The target is a thioredoxin-dependent peroxiredoxin, an enzyme that reduces peroxides. The site lies across a helix and several neighbouring loops, and mixes exposed aromatic side chains with charged residues and stretches of open backbone.

Target sequence: MTLADGSAAPEFALPDQHGRTVRLAEFRGNQAVVLVFFPFAFSATCRSELGELQARRSEFGRAGAELVAVSVDSKYALRAWAEREGFEFPLLADFWPHGEVARAYGAFLDGAGHAARATFGIDRGGVIRSSFSSPPGVARPFAAYEATLATLASG

The starting design, a 77-residue minibinder: VYYYYYFYYQQTEAFRYYAQLQRRRARRDRHLSPRERRRRLRQLEEQLRQDERDFEREMRGLRRAFRSRRLRRFFHV

In silico complex, binder last:
Amino acid sequence: MTLADGSAAPEFALPDQHGRTVRLAEFRGNQAVVLVFFPFAFSATCRSELGELQARRSEFGRAGAELVAVSVDSKYALRAWAEREGFEFPLLADFWPHGEVARAYGAFLDGAGHAARATFGIDRGGVIRSSFSSPPGVARPFAAYEATLATLASG
Amino acid sequence: VYYYYYFYYQQTEAFRYYAQLQRRRARRDRHLSPRERRRRLRQLEEQLRQDERDFEREMRGLRRAFRSRRLRRFFHV
């Protein structure tokens, strides 16, 4: 389902909630990326997960990583949701072609039509160093993010 | 089928909410004179019409993709 550690992270160029195109390549040589796929905006589980990420966003910065989330929602849905919930990190719209980036990461659930709860730690060289996921309806524990940040910091 | 209808409904309602937030933000910009604010609101409405056209185009593309064989196996149709 997900890409193996040591793989080159698939490139992407997606609009964020503000309409700016965010490219994986812009982080090359500058920051690691913690790329967080999630099913869709306005879900209670996703709200809880991303709320915790927002509350602890500074931990990502201290590790030299940018937190970036991706779902199949339109940028308009992501903007409305981010403003309501106070999410300040990039939320990327994998809306059209539907789920194309999630598919490239092996994170698209064909039967459901949306992304899995899958996270990839991508180092400054664009290489996946960590990946983890949770079953439908189950939040990813923050300890897994902490382990990912530790991995990215040591690489 | 159920996911498809729910998804369409949510994206459409979210677009309406987005538009209201943008209008609210523009009306509340206290650094603009009344004339400047009216100009900004006209520009915003023009942009929102373009945003709506773009959104509708993408939604039509998505609808067609859900009906086609390309996405058919997601819903066993």

In the starting model, the binder's first helix ran from the target's H114, past V72 and D73, and along the helix carrying Y76, A80 and E83. Its second helix lay against the target's Y76, F95, W96 and H98. All structures and binding outcomes here were computed, and none was measured. Substitutions are always in the binder, and each mutant was compared with the baseline, the best design up to that point.

## Mutant 1: positions 6, 15 and 18

Y6->W + F15->K + Y18->H gave a large predicted loss. In the baseline, the binder's F15 and Y18 both lay against the target's Y76, while Y6 made no consistent contact. The mutant could not be placed reliably on the target. Disturbing the aromatic cluster around Y76 is a plausible cause, though the three substitutions cannot be separated.

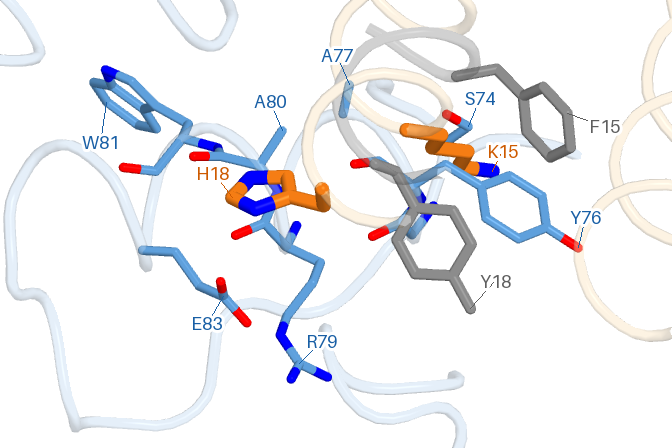
Y18->H and F15->K laid onto the earlier pose near the target's Y76, A77 and A80, with old side chains gray, new ones orange and target residues blue. These views use one predicted model apiece and draw its polar contacts as dashes; the text follows the consensus of the predictions, so the two can differ.

## Mutant 2: positions 7 and 62

The predicted effect of F7->L + L62->Y was neutral. The binder's F7 had reached the target's V72, D73, F95 and H98, and the smaller leucine kept only H98. On the second helix, Y62 retained the target's W96 and H98 but gave up F95. The pose shifted, bringing the binder's Y4, Q11 and Y17 against the target's H98, F95 and F42 respectively, which may have offset the lost packing. The baseline stayed.

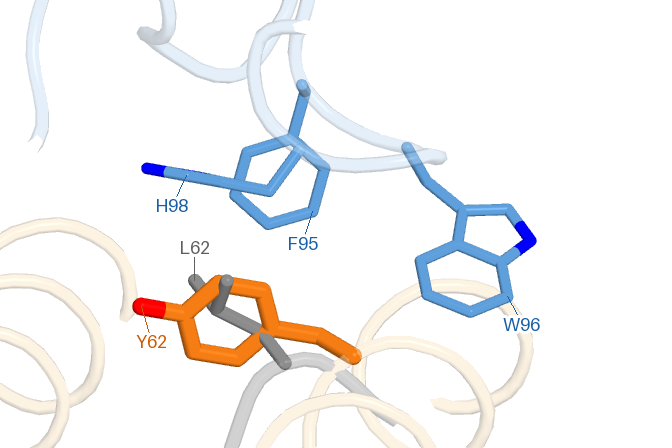
L62->Y beside the target's F95, W96 and H98.

## Mutant 3: position 15

F15->R alone had a strongly negative predicted effect. Where the phenylalanine had rested on the target's Y76, arginine left no dependable binding mode. Arginine can stack on aromatic rings, but its charge is costly to bury, so this spot probably needs a neutral, hydrophobic face. The result also suggests that F15->K could have accounted for much of the first mutant's loss.

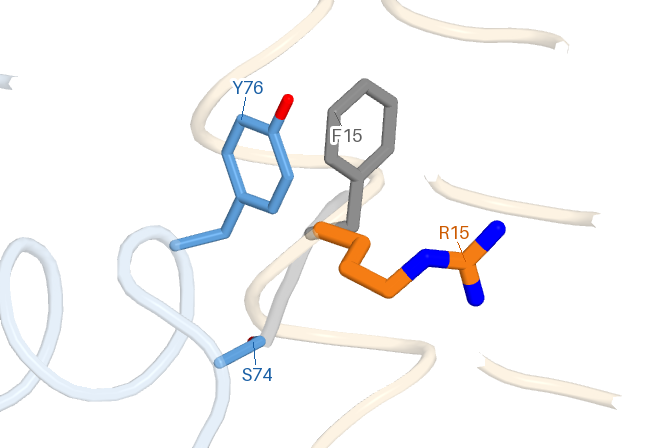
F15->R with the target's S74 and Y76.

## Mutant 4: positions 7 and 58

F7->L + E58->P brought a predicted loss. The binder's E58 had lain against the target's F95 and W96, beside the patch covered by F7, and the mutant's position on the target was uncertain. Since F7->L had been tolerated alongside L62->Y, suspicion falls on the proline, which lacks an amide hydrogen and tends to kink a helix. It was not tested alone.

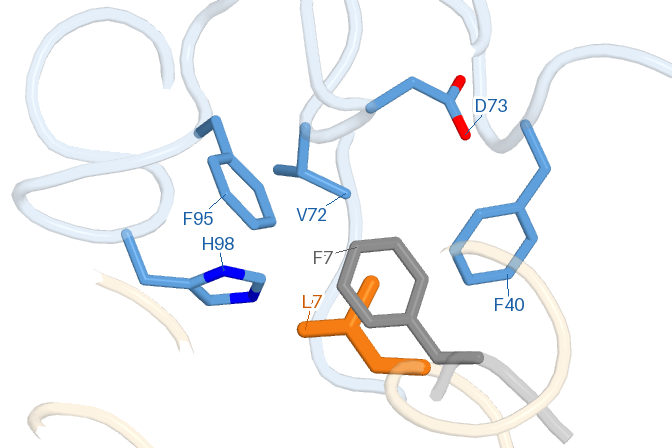
F7->L among the target's F40, V72, D73, F95 and H98.

## Mutant 5: position 10

Q10->R produced a predicted gain. The glutamine, on the first helix, had only grazed the target's F42. Arginine lay against the target's F40 and hydrogen-bonded to the backbone of A41, probably because its longer chain can cover a ring while its tip reaches a carbonyl. Further along, the binder's Y17 and L21 picked up the target's R84 and A80, although F7 lost touch with D73. This mutant became the baseline.

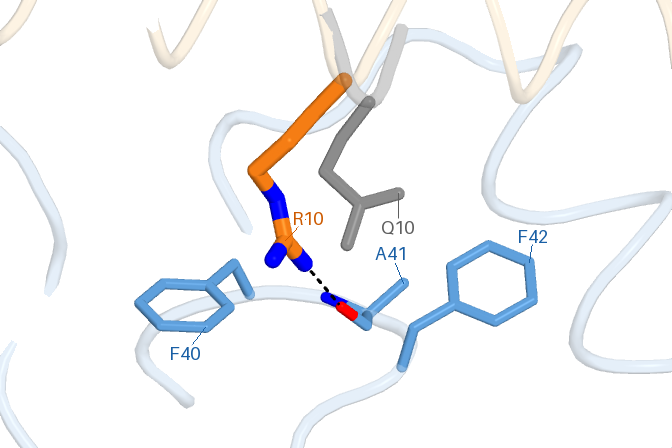
Q10->R next to the target's F40, A41 and F42.

## Mutant 6: positions 51, 59 and 74

A large predicted loss followed D51->A + M59->Y + F74->L. Each original residue had a partner on the target: D51 met Y76, M59 met F95, and F74, on the third helix, met R103 and F108. No trustworthy pose emerged for the mutant. With separate parts of the interface altered together, the blame cannot be assigned.

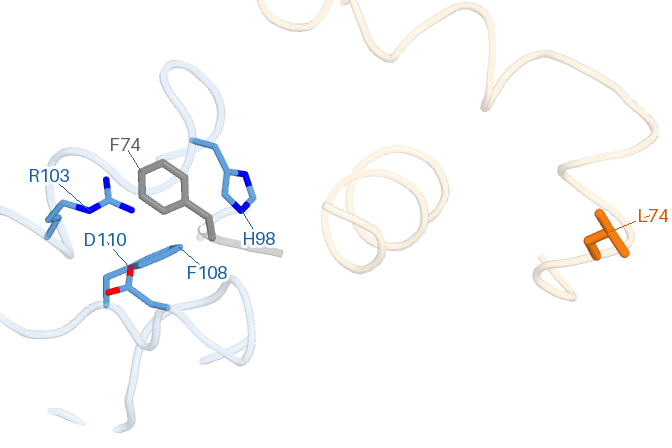
F74->L laid onto the earlier pose, near the target's H98, R103, F108 and D110.

## Mutant 7: positions 15 and 51

For F15->K + D51->T, the predicted effect was strongly negative. Both original residues had touched the target's Y76, one from each of the first two helices, and the mutant found no well-defined placement. Every mutant with a positive charge at position 15 had now behaved this way, so the lysine is the likelier cause and little can be said about the threonine.

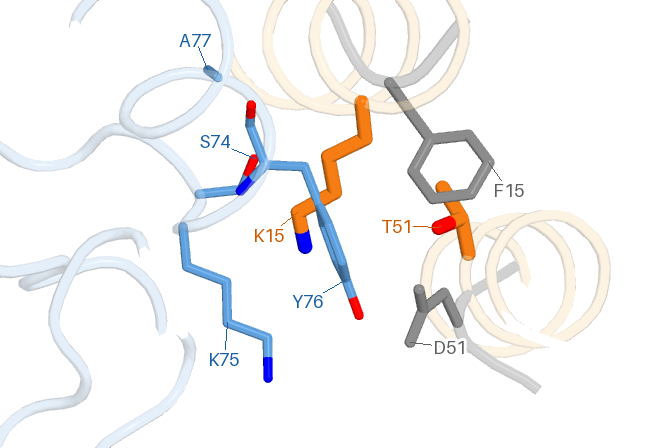
F15->K and D51->T laid onto the earlier pose, around the target's S74, K75, Y76 and A77.

## Mutant 8: position 66

F66->Y resulted in a predicted loss. The binder's F66, on the second helix, had touched the target's H98 in the starting design but had no lasting contact in this baseline, and neither did the tyrosine. The contacts do not explain the result, though the added hydroxyl may have disturbed the binder's own packing.

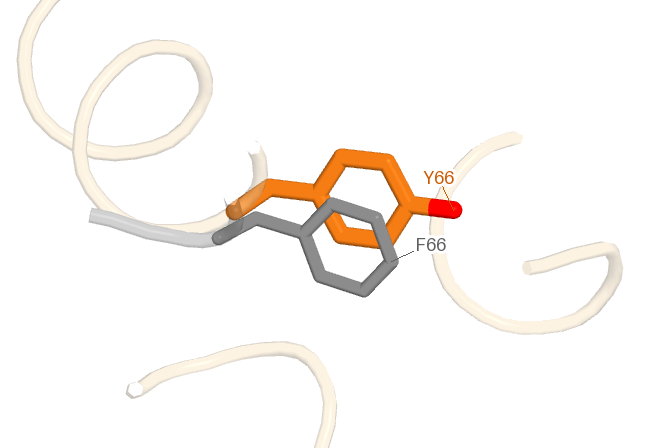
F66->Y, with no target residue near enough to be drawn.

## Mutant 9: positions 3 and 58

Y3->H + E58->A led to a large predicted loss. The binder's Y3 had rested on the target's G113 and hydrogen-bonded to its backbone, whereas the shorter histidine merely brushed G111 and A112. Alanine at 58 still touched the target's F95. The clearer change was therefore at position 3, but alanine also offers less surface to bury, and either could have contributed.

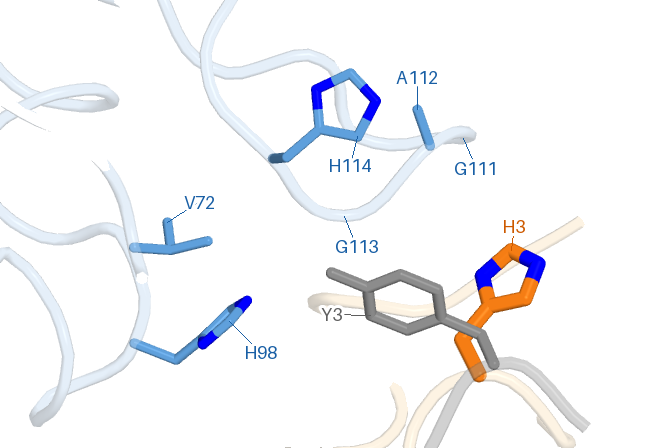
Y3->H near the target's G111, A112, G113 and H114.

## Mutant 10: positions 3, 7 and 71

The predicted effect was negative for Y3->R + F7->L + L71->Q. Arginine at 3 lay against the target's A112 without the tyrosine's hydrogen bond to G113. Leucine at 7 again kept H98 but let go of the target's V72 and F95, and glutamine at 71 lost the faint contact the leucine had made with H98. This end of the interface thinned overall, which probably explains the loss.

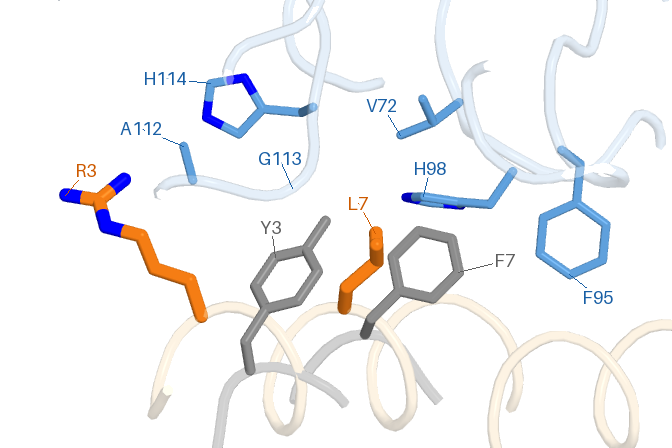
Y3->R and F7->L with the target's V72, F95, H98, A112 and G113.

## Mutant 11: position 59

M59->F on its own caused a large predicted loss. Methionine had fitted against the target's F95, but phenylalanine scarcely reached it, and the binder's L21 also came away from the target's A80. A rigid ring apparently could not settle where the flexible chain had. The same difficulty may have affected M59->Y in the sixth mutant.

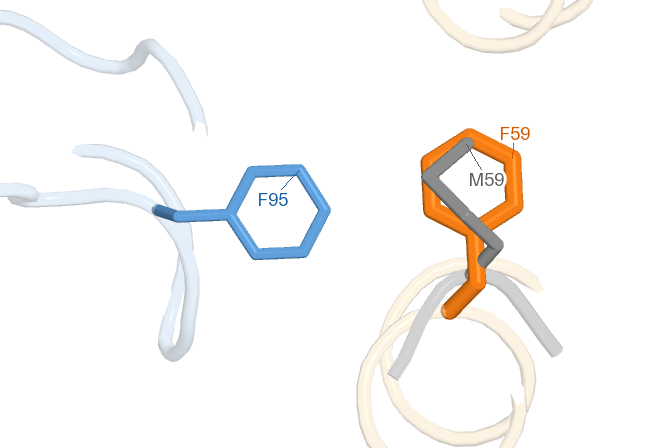
M59->F beside the target's F95.

## Mutant 12: positions 61 and 76

With G61->K + H76->R, the predicted effect was positive. Glycine at 61 had offered almost nothing to the target's W96, and lysine now lay against it. A lysine's methylene chain suits an indole face, and replacing glycine should also steady the second helix. In the binder's terminal loop, H76 had skimmed the target's D110, while R76 held no regular contact. The contacts point to K61, although it was not isolated. Both substitutions entered the baseline.

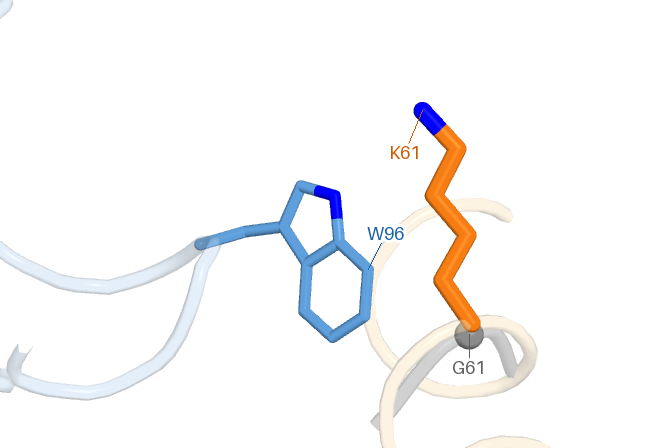
G61->K against the target's W96.

## Mutant 13: positions 59 and 71

M59->L + L71->Y made essentially no predicted difference. Leucine preserved the contact with the target's F95, and tyrosine at 71 was as marginal a partner for H98 as the leucine it replaced. The binder's F55 gained a contact with the target's S74. Set beside M59->F, this suggests that position 59 accommodates aliphatic chains more readily than rings. Neither substitution was kept.

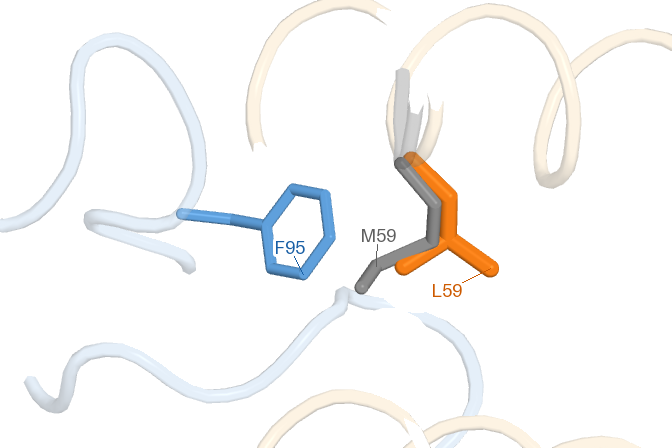
M59->L next to the target's F95.

## Mutant 14: positions 15 and 58

F15->Y + E58->R came out as a predicted loss. Y15 still lay on the target's Y76 and R58 on F95, and the binder's D54 even gained a hydrogen bond to Y76, so the contacts do not account for it. The extra hydroxyl might be awkward to bury, or the arginine might be unwelcome in an already strongly basic binder.

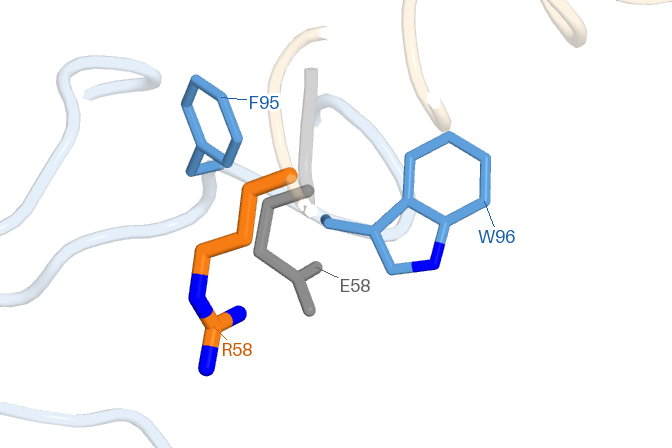
E58->R with the target's F95 and W96.

## Mutant 15: positions 7, 58 and 68

F7->Y + E58->L + S68->A gave a predicted gain. Y7 kept the phenylalanine's contacts with the target's F40, V72, F95 and H98, and added a hydrogen bond to the backbone of V72. L58 put a hydrophobic side chain against the target's F95 in place of a charged one. Position 68 stayed off the interface, though alanine generally favors a helix.

Elsewhere, the binder's D54 hydrogen-bonded to the target's Y76, and the backbones of its R73 and F74 paired with the target's G111 and G113. The binder's Y3 gave up its hydrogen bonds to H98 and G113, so these were evidently dispensable here. No one substitution can take the credit, and all three were carried forward.

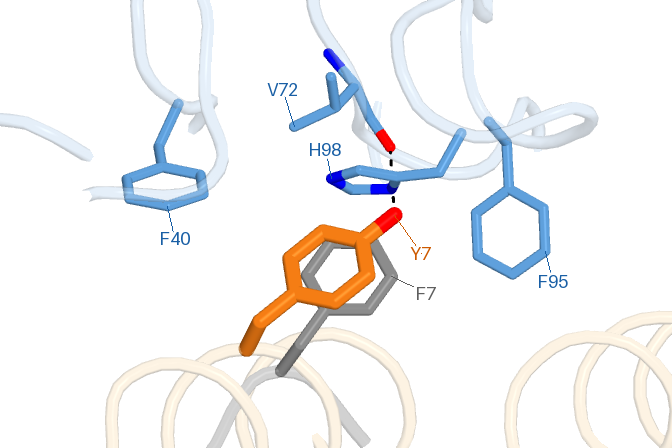
F7->Y among the target's F40, V72, F95 and H98.

## Mutant 16: positions 65, 71 and 75

A65->V + L71->Y + F75->N had a negative predicted effect. Valine kept the alanine's contact with the target's W96. Y71, unlike the leucine, engaged the target, hydrogen-bonding to R103 and touching F108, D110 and G113. However, the binder's F75 had covered the target's H98 and G113, and asparagine held neither. The hydrogen bonds from the binder's D54 to Y76 and from R73 to G111 also disappeared, and the new contacts apparently did not compensate.

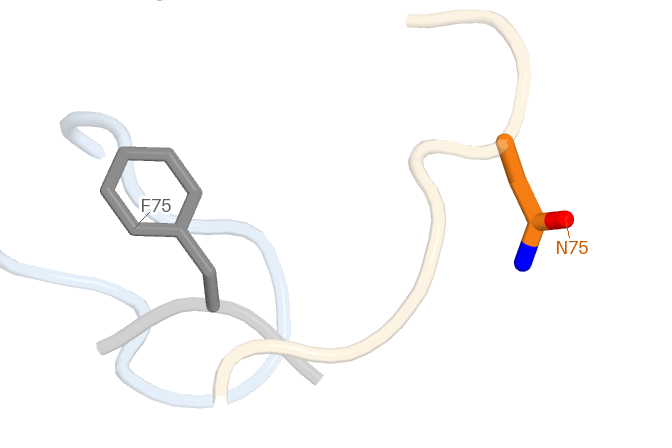
F75->N, with the old binder laid onto the new pose and no target residue close enough to be drawn.

## Mutant 17: positions 66 and 71

Combining F66->Y + L71->Y yielded a predicted loss. Neither position contacted the target consistently, before or after. The binder's Q11 and F55 gained contacts with the target's S74, and L58 with W96, but the backbone pairing with G111 and the bond from D54 to Y76 were lost. The effect seems indirect, perhaps through how the binder's helices sit together.

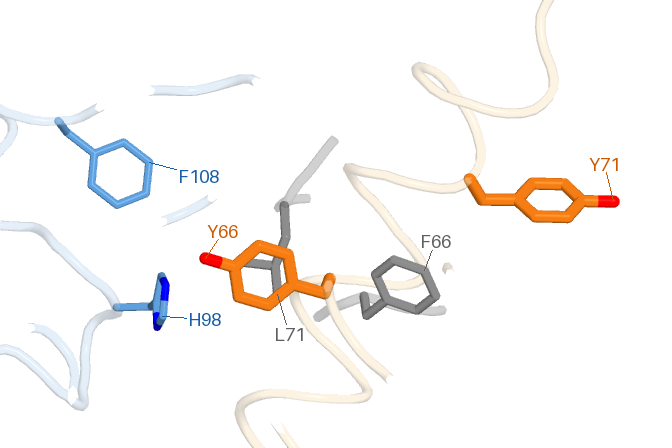
L71->Y and F66->Y near the target's H98 and F108, with the old binder laid onto the new pose.

## Mutant 18: position 71

The predicted effect of L71->Y alone was negative. The leucine had no stable target contact, whereas the tyrosine lay against the target's H98 and R103 and hydrogen-bonded to the backbone of H98. Despite this and some new contacts elsewhere, the binder lost the backbone bonds from R73 to G111 and from F74 to G113, along with the bond from D54 to Y76.

All three mutants carrying Y71 on this baseline weakened that backbone pairing. The substitution had been tolerated with M59->L before the R73 and F74 bonds to G111 and G113 were gained, which suggests that its cost lay in disrupting them.

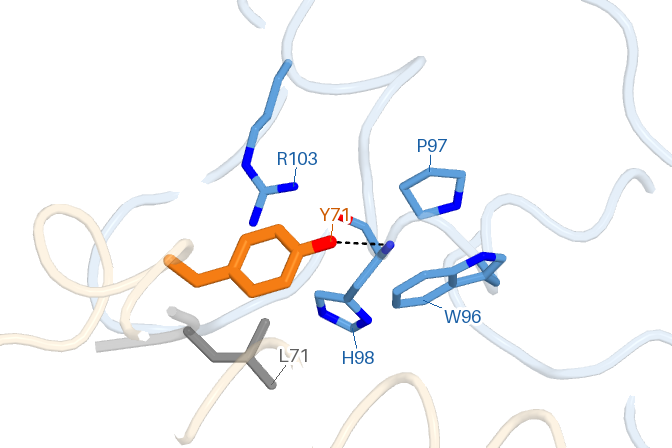
L71->Y beside the target's W96, P97, H98 and R103.

## The final design

The best design was the fifteenth mutant, which differed from the start by F7->Y + Q10->R + E58->L + G61->K + S68->A + H76->R. It showed a large predicted gain over the starting design, and its interface was modelled with confidence.

Final sequence: VYYYYYYYYRQTEAFRYYAQLQRRRARRDRHLSPRERRRRLRQLEEQLRQDERDFERLMRKLRRAFRARRLRRFFRV

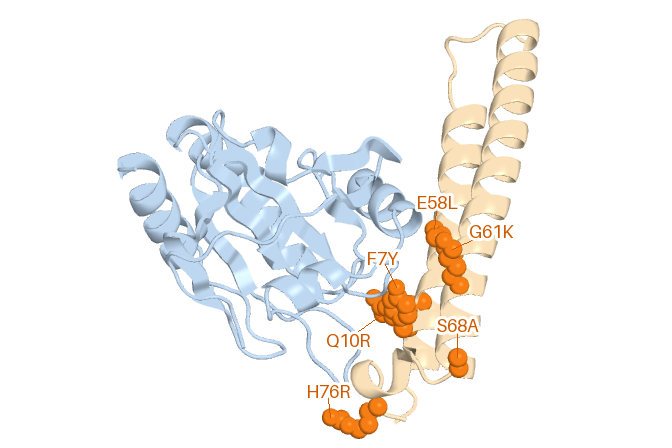
The whole final complex, with the target pale blue, the binder pale orange and the side chains that differ from the start as orange spheres.

## What this target wants

The predictions favored aromatic cover for the target's Y76, supplied by the binder's F15, Y18 and F55, with D51 and D54 alongside. On the first helix, they favored arginine at 10, reaching the target's F40 and A41. The best design also had tyrosine at 7, filling the patch between F40, V72, F95 and H98 while bonding to the backbone. The binder's Q11 and R25 provided polar contacts with the target's D73 and E83.

Against the target's F95 and W96, the favored surface was aliphatic: leucine at 58, methionine or possibly leucine at 59, and the lysine chain at 61. At the binder's C-terminal end, the best model paired backbone with the target's G111 and G113, placed F74 and F75 against H98, and formed a salt bridge from R73 to the target's D110.

The predictions argued against a positive charge at 15, a ring at 59, tyrosine at 66, and tyrosine at 71 once that backbone pairing was in place. Proline at 58 and replacements for Y3 or F75 also accompanied predicted losses, though only in combinations. Added contacts were not enough for a predicted gain when established ones gave way elsewhere.